# Redesigning a nanobody against a Myxococcota DUF7668 domain

Covering a surface that mixes greasy and charged groups is a chemical compromise: burying the hydrophobic parts is favorable, but polar atoms stripped of water need new partners. This site on a DUF7668 domain-containing protein from Myxococcota poses that problem across helix, strand and loop. Every structure and binding outcome here comes from computational prediction, not measurement.

Target sequence: MDVKLMGQVRRLIEDLAAGRYAAIAADGRAGRLTEAELRTAVEQYGRTLVPMPSDGERLVAIHEQTSQPDAVTLDVPLWTREEGRSDLTLSVTAIKQGEAYTVEVDDLHVL

Starting nanobody, the first working design: QVQLVESGGGLVRTGGSLRLSCAASGSTSRYILRKWYRQAPGLQREWIATIGKFGTTKYASSVEGRFTGSRENEETVYLYLNNLEPEDTAVYYCEVSYLLRGESYWGQGTQVTVSS

Computed backbone of the complex, before any changes:
């Protein structure tokens, strides 16, 4: 995986774990979600999100978009203090613009 | 693919209690939220409680302290209605939903009628 892309994914998870929903919404990483929708989804799951561990990157699944060649979607397993590796999964769209990535939350779901 | 059955409604006097059940069947593992709503005649459907995967509950202010939600297992949740008042008269619905995005399923509802 591209190091810059993984860095964006880790920053998003760190902000979710810290409860910084306003920041995620303000800089466009919430995608079509509002701050309130993102907050409610995380809180209703009912566990304590933690940052991705160093070896967690190997579990990220990347799916290329043949209809949008500059975009990929990612399925990102999350971790919680209570569960370790959780069934909770973050779906992310990443768009490459030049050498940078923009990332947006698509969904938060369980397996 | 998910089927929902609410039950436990009935006629009770003011101050009485009921236990409503919501039983979901089918491919339910991804439908981790159970939400209770109610609708009185001529009024909009009102959210009243959410019960999460691990039994965490949240309530509308109109019922907090009187209603208690609980989860028995992945399929079945309860809503305990206590200290009922005539304004609690409504059809009570259970919704199963994904955490954030996806289709949701509703039951047919169960009637609760509170008499003076």

Numbering runs sequentially along each chain and follows no antibody scheme. The target presents A41, Q44 and Y45 on a helix, D106, D107, L108 and V110 on a strand, and L33 and R47 in loops. The binder meets them with I32 and its own L33 in CDR1, F54 in CDR2, and L99, L100 and R101 in CDR3. Substitutions always refer to the binder, and each variant is made from, and compared with, the working design.

## R101→S

As a result of R101→S, predicted affinity is reduced. In CDR3, R101 lies against target D107, with hydrogen bonds to the backbone of target D106 and from its own backbone to D107. Serine only grazes D107, probably lacking the reach to serve this acidic stretch.

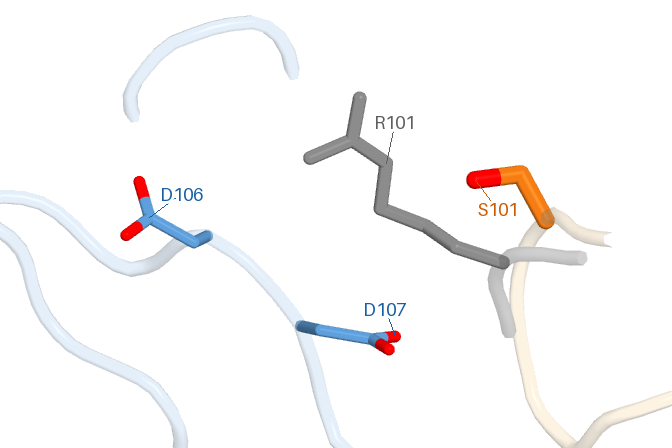
R101→S beside target D106 and D107, with the old side chain gray, the new one orange and target residues blue. Only one of the repeated predictions is pictured each time, with dashes for its possible hydrogen bonds; only those that persist from model to model count as bonds in the text.

## L33→S

The L33→S variant's modelled engagement with the target fades sharply. The binder's L33 rests against target Q44, and with serine the complex has no reliable placement. A small hydroxyl side chain is presumably a poor replacement for leucine's hydrocarbon surface.

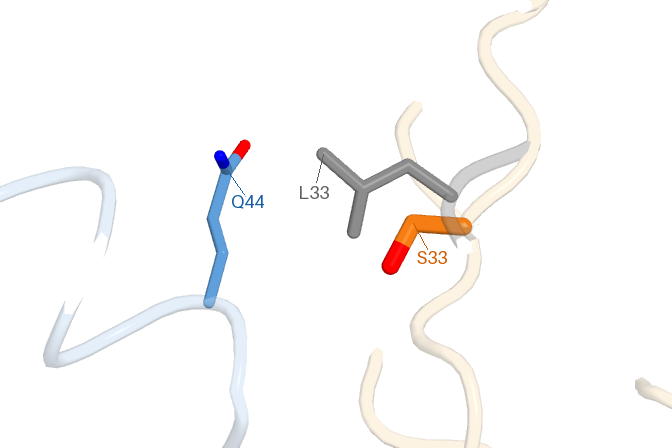
L33→S near target Q44, with the variant laid onto the earlier pose.

## F54→G/L100→F

F54→G/L100→F renders the binder far less sticky in the prediction. F54 normally covers target Y45 and R47, while L100 sits against target L33, A41 and D107. The variant removes one ring and adds another where a leucine fits, and no dependable pose results. Either substitution could be responsible.

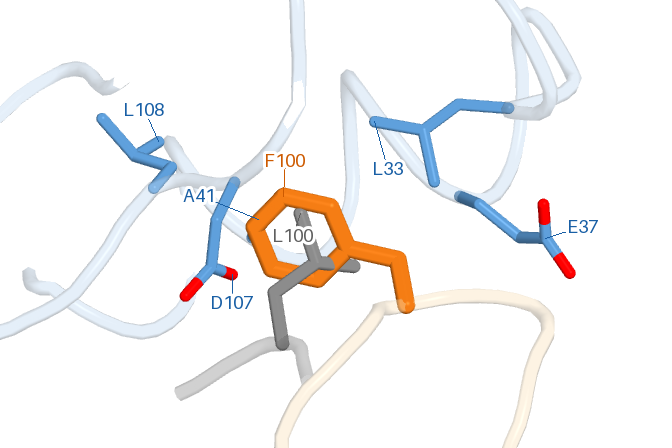
L100→F among target L33, E37, A41, D107 and L108.

## L33→F/T56→S

L33→F/T56→S hurts computed binding badly. Originally the binder's L33 contacts target Q44, and T56 in CDR2 just brushes target G46; the variant cannot be placed with confidence. Phenylalanine may crowd the helix, although its effect cannot be separated from that of the serine.

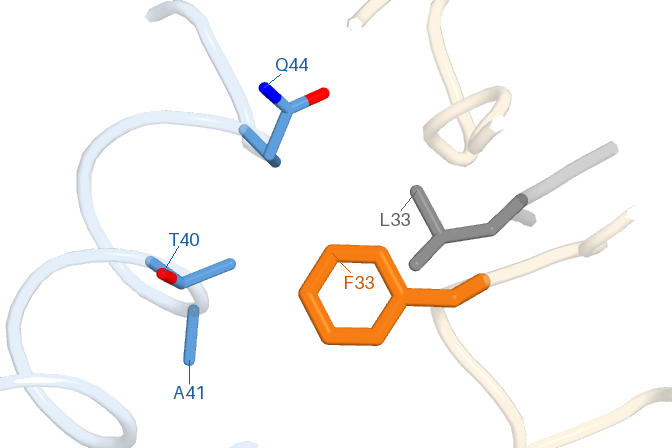
L33→F beside target T40, A41 and Q44.

## T56→N

Given T56→N, predicted binding rises. Where threonine only skims target G46, asparagine makes a hydrogen bond to the backbone of target Q44. Its amide extends farther than threonine's hydroxyl and plausibly satisfies a polar group near the end of the helix. This variant becomes the working design.

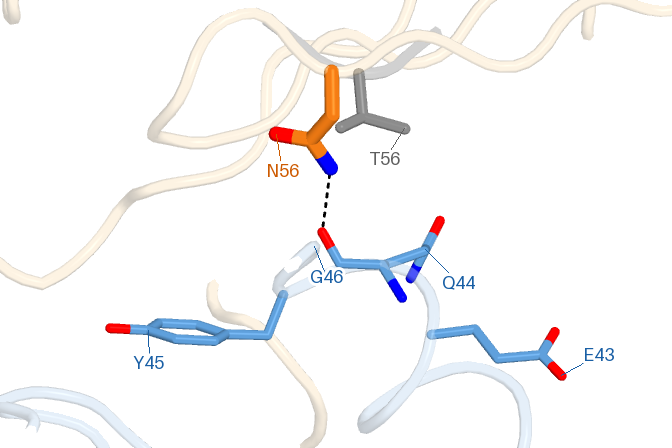
T56→N beside target E43, Q44, Y45 and G46.

## T50→L/L99→I

Binding after T50→L/L99→I is expected to be weaker. In CDR2, leucine at position 50 turns a glancing contact with target Q44 into real packing. In CDR3, isoleucine keeps L99's contacts with target A41 and Y45 but loses Q44 and L108. Branching nearer the backbone may fit less well here, though neither substitution is isolated.

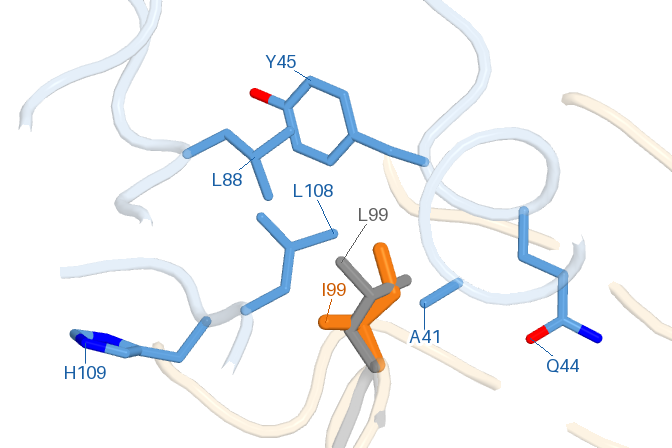
L99→I among target A41, Q44, Y45, L88, L108 and H109.

## R30→Q

With R30→Q, computed affinity is neither appreciably gained nor lost. R30 in CDR1 leans on target V110, whereas glutamine makes only faint contact with V110 and L111. The arginine's charge and packing seem to contribute little, and the working design keeps R30.

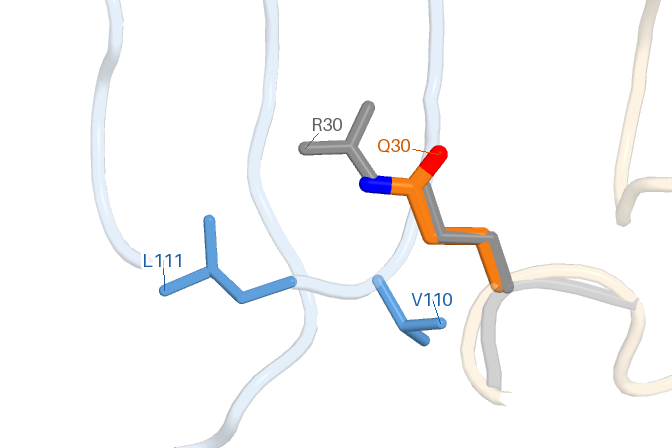
R30→Q near target V110 and L111.

## I32→L

The I32→L variant's engagement is predicted to fall steeply. I32 packs against target Y45 and V110, and leucine leaves the binder without a credible pose. Since these side chains are isomers, the likely issue is shape: hydrophobicity alone does not seem to suffice.

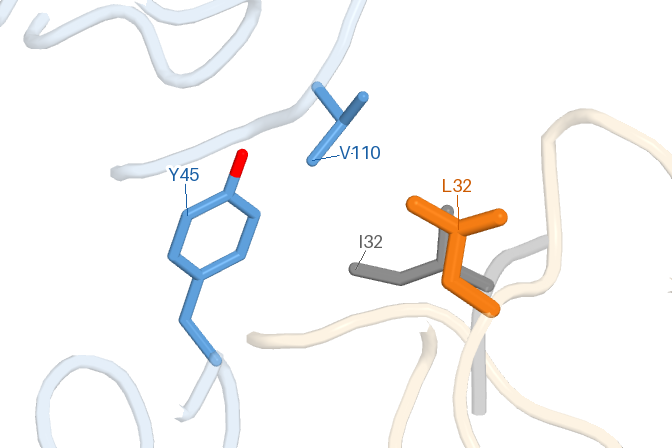
I32→L beside target Y45 and V110.

## S104→G

S104→G makes the modelled binder less sticky toward the target. Neither residue at this CDR3 position touches the target consistently, so the contacts do not explain the result. Glycine might loosen the loop.

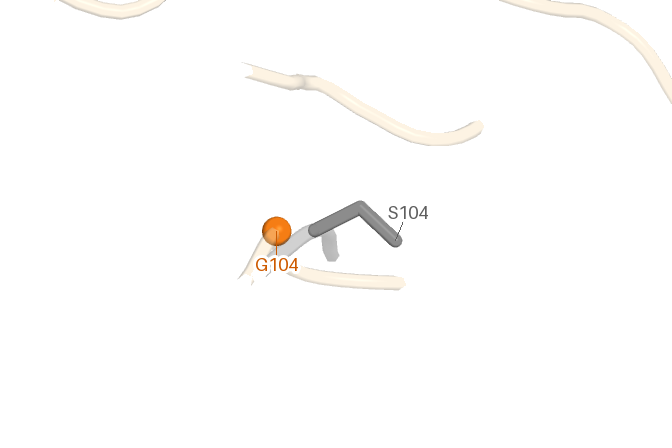
S104→G, with no target residue close enough to be drawn.

## I32→K/F54→G

I32→K/F54→G does severe harm to predicted binding. I32 and F54 both pack against target Y45, also reaching V110 and R47 respectively, and without them no trustworthy pose emerges. Lysine brings charge to a hydrophobic contact while glycine removes a ring altogether; their separate costs are unknown.

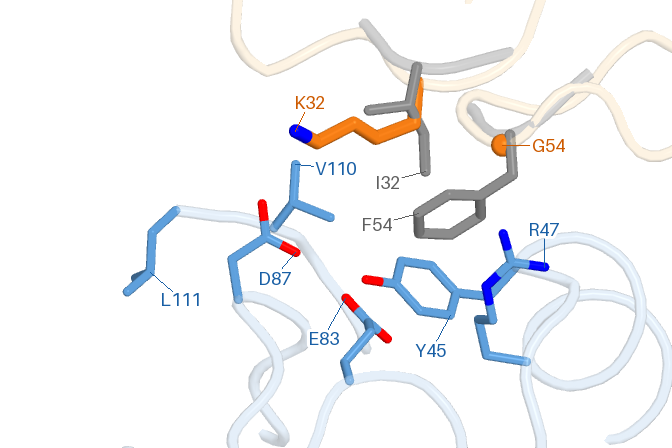
I32→K/F54→G laid onto the earlier pose, near target Y45, R47, E83, D87, V110 and L111.

## N56→H/L100→I

Given N56→H/L100→I, computed binding drops a long way. Histidine preserves the hydrogen bond to the target's Q44 backbone and adds packing on that residue. Isoleucine retains L100's contacts with target L33, A41 and L108 but loses D107, and the binder's R101 now lies near target R32, a like charge. An unfavorable shift in CDR3 is plausible, but histidine may share the blame.

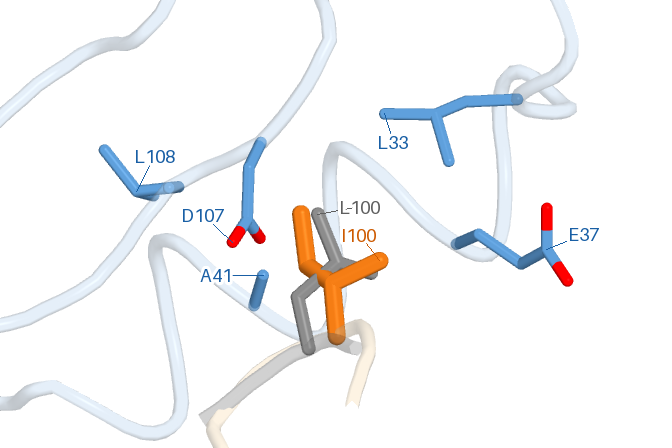
L100→I among target L33, E37, A41, D107 and L108.

## L33→V

After L33→V, predicted binding is reduced. Valine still packs against target Q44, so the partner is unchanged, but the shorter side chain probably covers it less well. The penalty is milder than with serine, consistent with a preference for hydrocarbon of leucine's length.

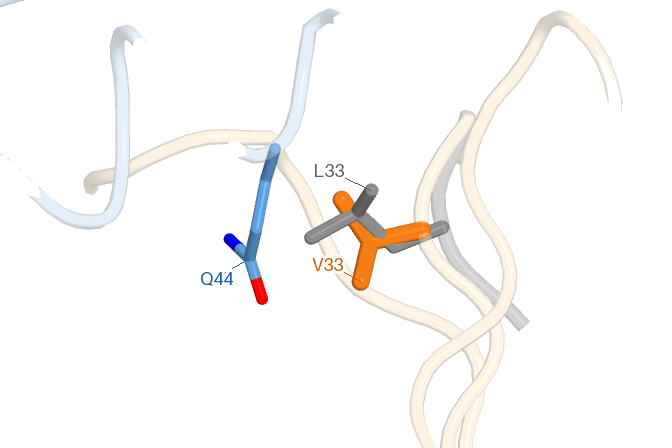
L33→V against target Q44.

## N56→G

As a result of N56→G, much predicted affinity is lost. The hydrogen bond to the target's Q44 backbone disappears, and glycine has no lasting contact to replace it. This supports a real role for the amide, though extra flexibility in CDR2 may add to the loss.

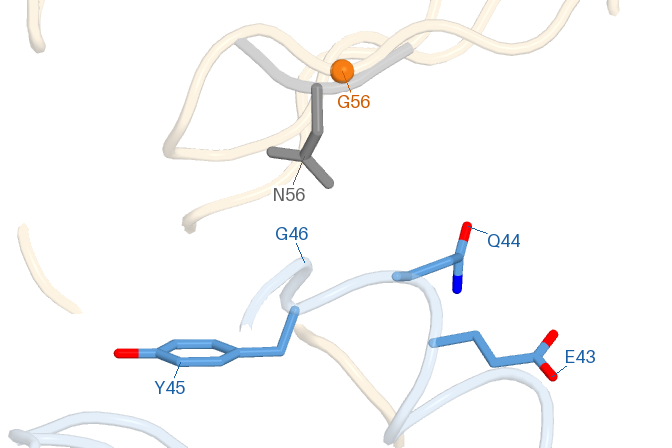
N56→G beside target E43, Q44, Y45 and G46.

## S97→A/Y98→R

The S97→A/Y98→R variant's modelled engagement intensifies. Neither original CDR3 residue holds a steady contact with the target. A97 still has none, but R98 forms a salt bridge with target D107. That charge pairing is the likeliest explanation, although an indirect contribution from alanine cannot be excluded. Both substitutions join N56 in the working design.

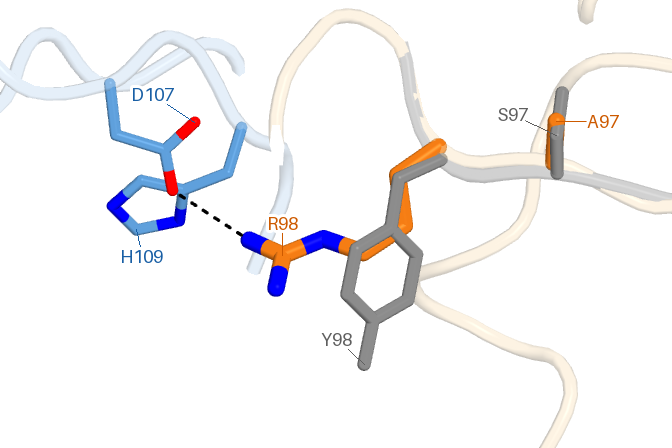
S97→A/Y98→R near target D107 and H109.

## S29→I/T50→R

S29→I/T50→R leaves the binder much less sticky, according to the prediction. S29 in CDR1 lightly touches target V110 and L111, as T50 does target Q44. With both enlarged, the binding pose becomes uncertain. Either position may lack room for its new side chain.

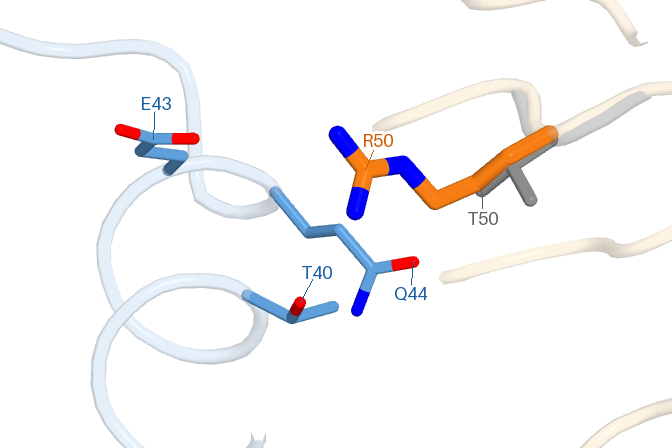
T50→R near target T40, E43 and Q44, with the variant laid onto the earlier pose.

## F54→Y/N56→S

F54→Y/N56→S hurts predicted binding greatly. Tyrosine keeps the ring's packing on target Y45 and R47 and adds a hydrogen bond to target E83. Serine, however, loses the bond to the target's Q44 backbone and hardly reaches that residue. The result for N56→G makes serine the stronger suspect, but tyrosine is not assessed alone.

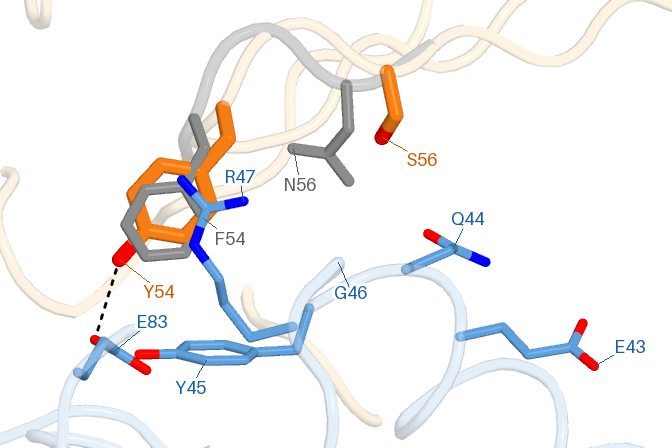
F54→Y/N56→S among target E43, Q44, Y45, G46, R47 and E83.

## G52→L

Given G52→L, expected binding drops. In CDR2, leucine packs on target Q44, which glycine scarcely meets. The binder's R30, K53 and F54 also gain packing on target H109, Y45 and G46 respectively, but N56 loses its hydrogen bond to the Q44 backbone. The added bulk appears to reseat the loop, and the new packing does not compensate.

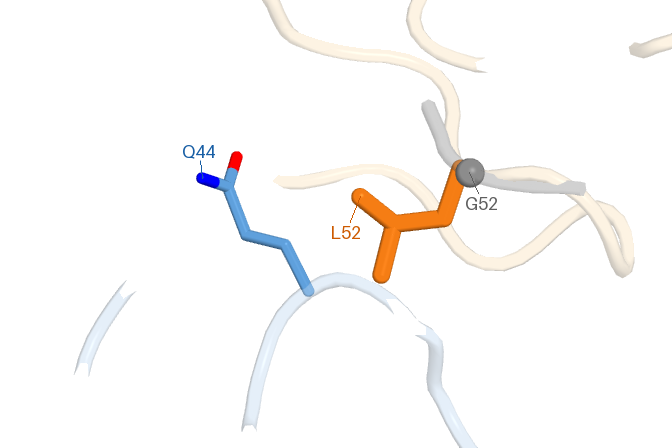
G52→L beside target Q44.

## L99→T

Computed binding after L99→T is greatly reduced. L99 packs against target Q44, Y45 and L108, spanning helix and strand. Threonine gives this up, leaving a hydrogen bond from its backbone to Q44. A short polar side chain probably leaves this hydrophobic space underfilled.

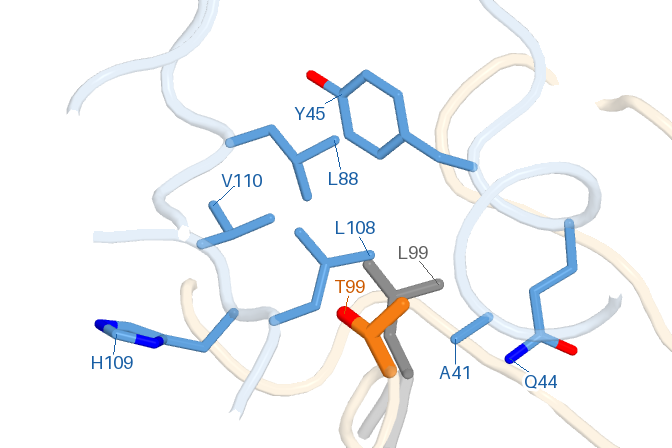
L99→T among target A41, Q44, Y45, L88, L108, H109 and V110.

## What this target wants from a binder

The best design carries T56→N/S97→A/Y98→R. It is predicted to bind far better than the starting nanobody, with a confidently modelled interface.

Final sequence: QVQLVESGGGLVRTGGSLRLSCAASGSTSRYILRKWYRQAPGLQREWIATIGKFGNTKYASSVEGRFTGSRENEETVYLYLNNLEPEDTAVYYCEVARLLRGESYWGQGTQVTVSS

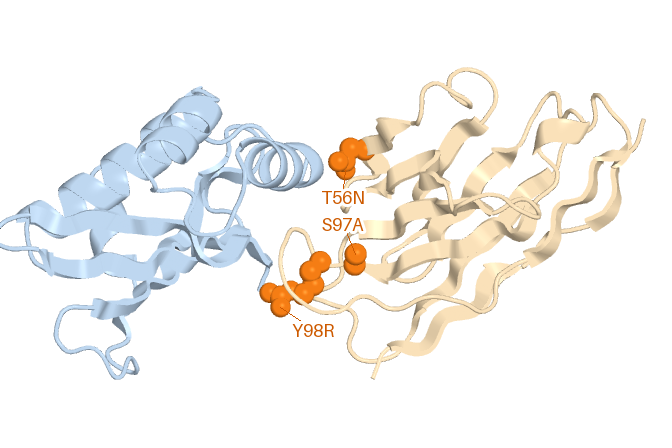
The final complex, with the target pale blue, the binder pale orange and side chains that differ from the start as orange spheres.

The predictions favor closely fitted hydrophobic side chains around target Q44 and Y45. Single substitutions support the binder's I32 against Y45 and V110, its L33 against Q44, and its L99 against Q44, Y45 and L108. F54 covers target Y45 and R47, and L100 meets target L33, A41 and D107. Both look worth keeping, though they are only ever changed alongside another residue.

Around that core, the predictions favor long or well-placed polar groups: asparagine at binder position 56 for the target's Q44 backbone, and arginines at 98 and 101 for target D107. In the final design, R98, introduced together with A97, supplies the salt bridge while R101 packs against D107. Binder position 30 tolerates glutamine.

The predictions disfavor shrinking the core side chains, assuming that leucine and isoleucine are interchangeable, and placing glycine at binder position 56 or 104. They also argue against added bulk at 52 and, less certainly, at 29 or 50. Extra contacts are no assurance of a better design, especially when they come at the expense of N56's hydrogen bond.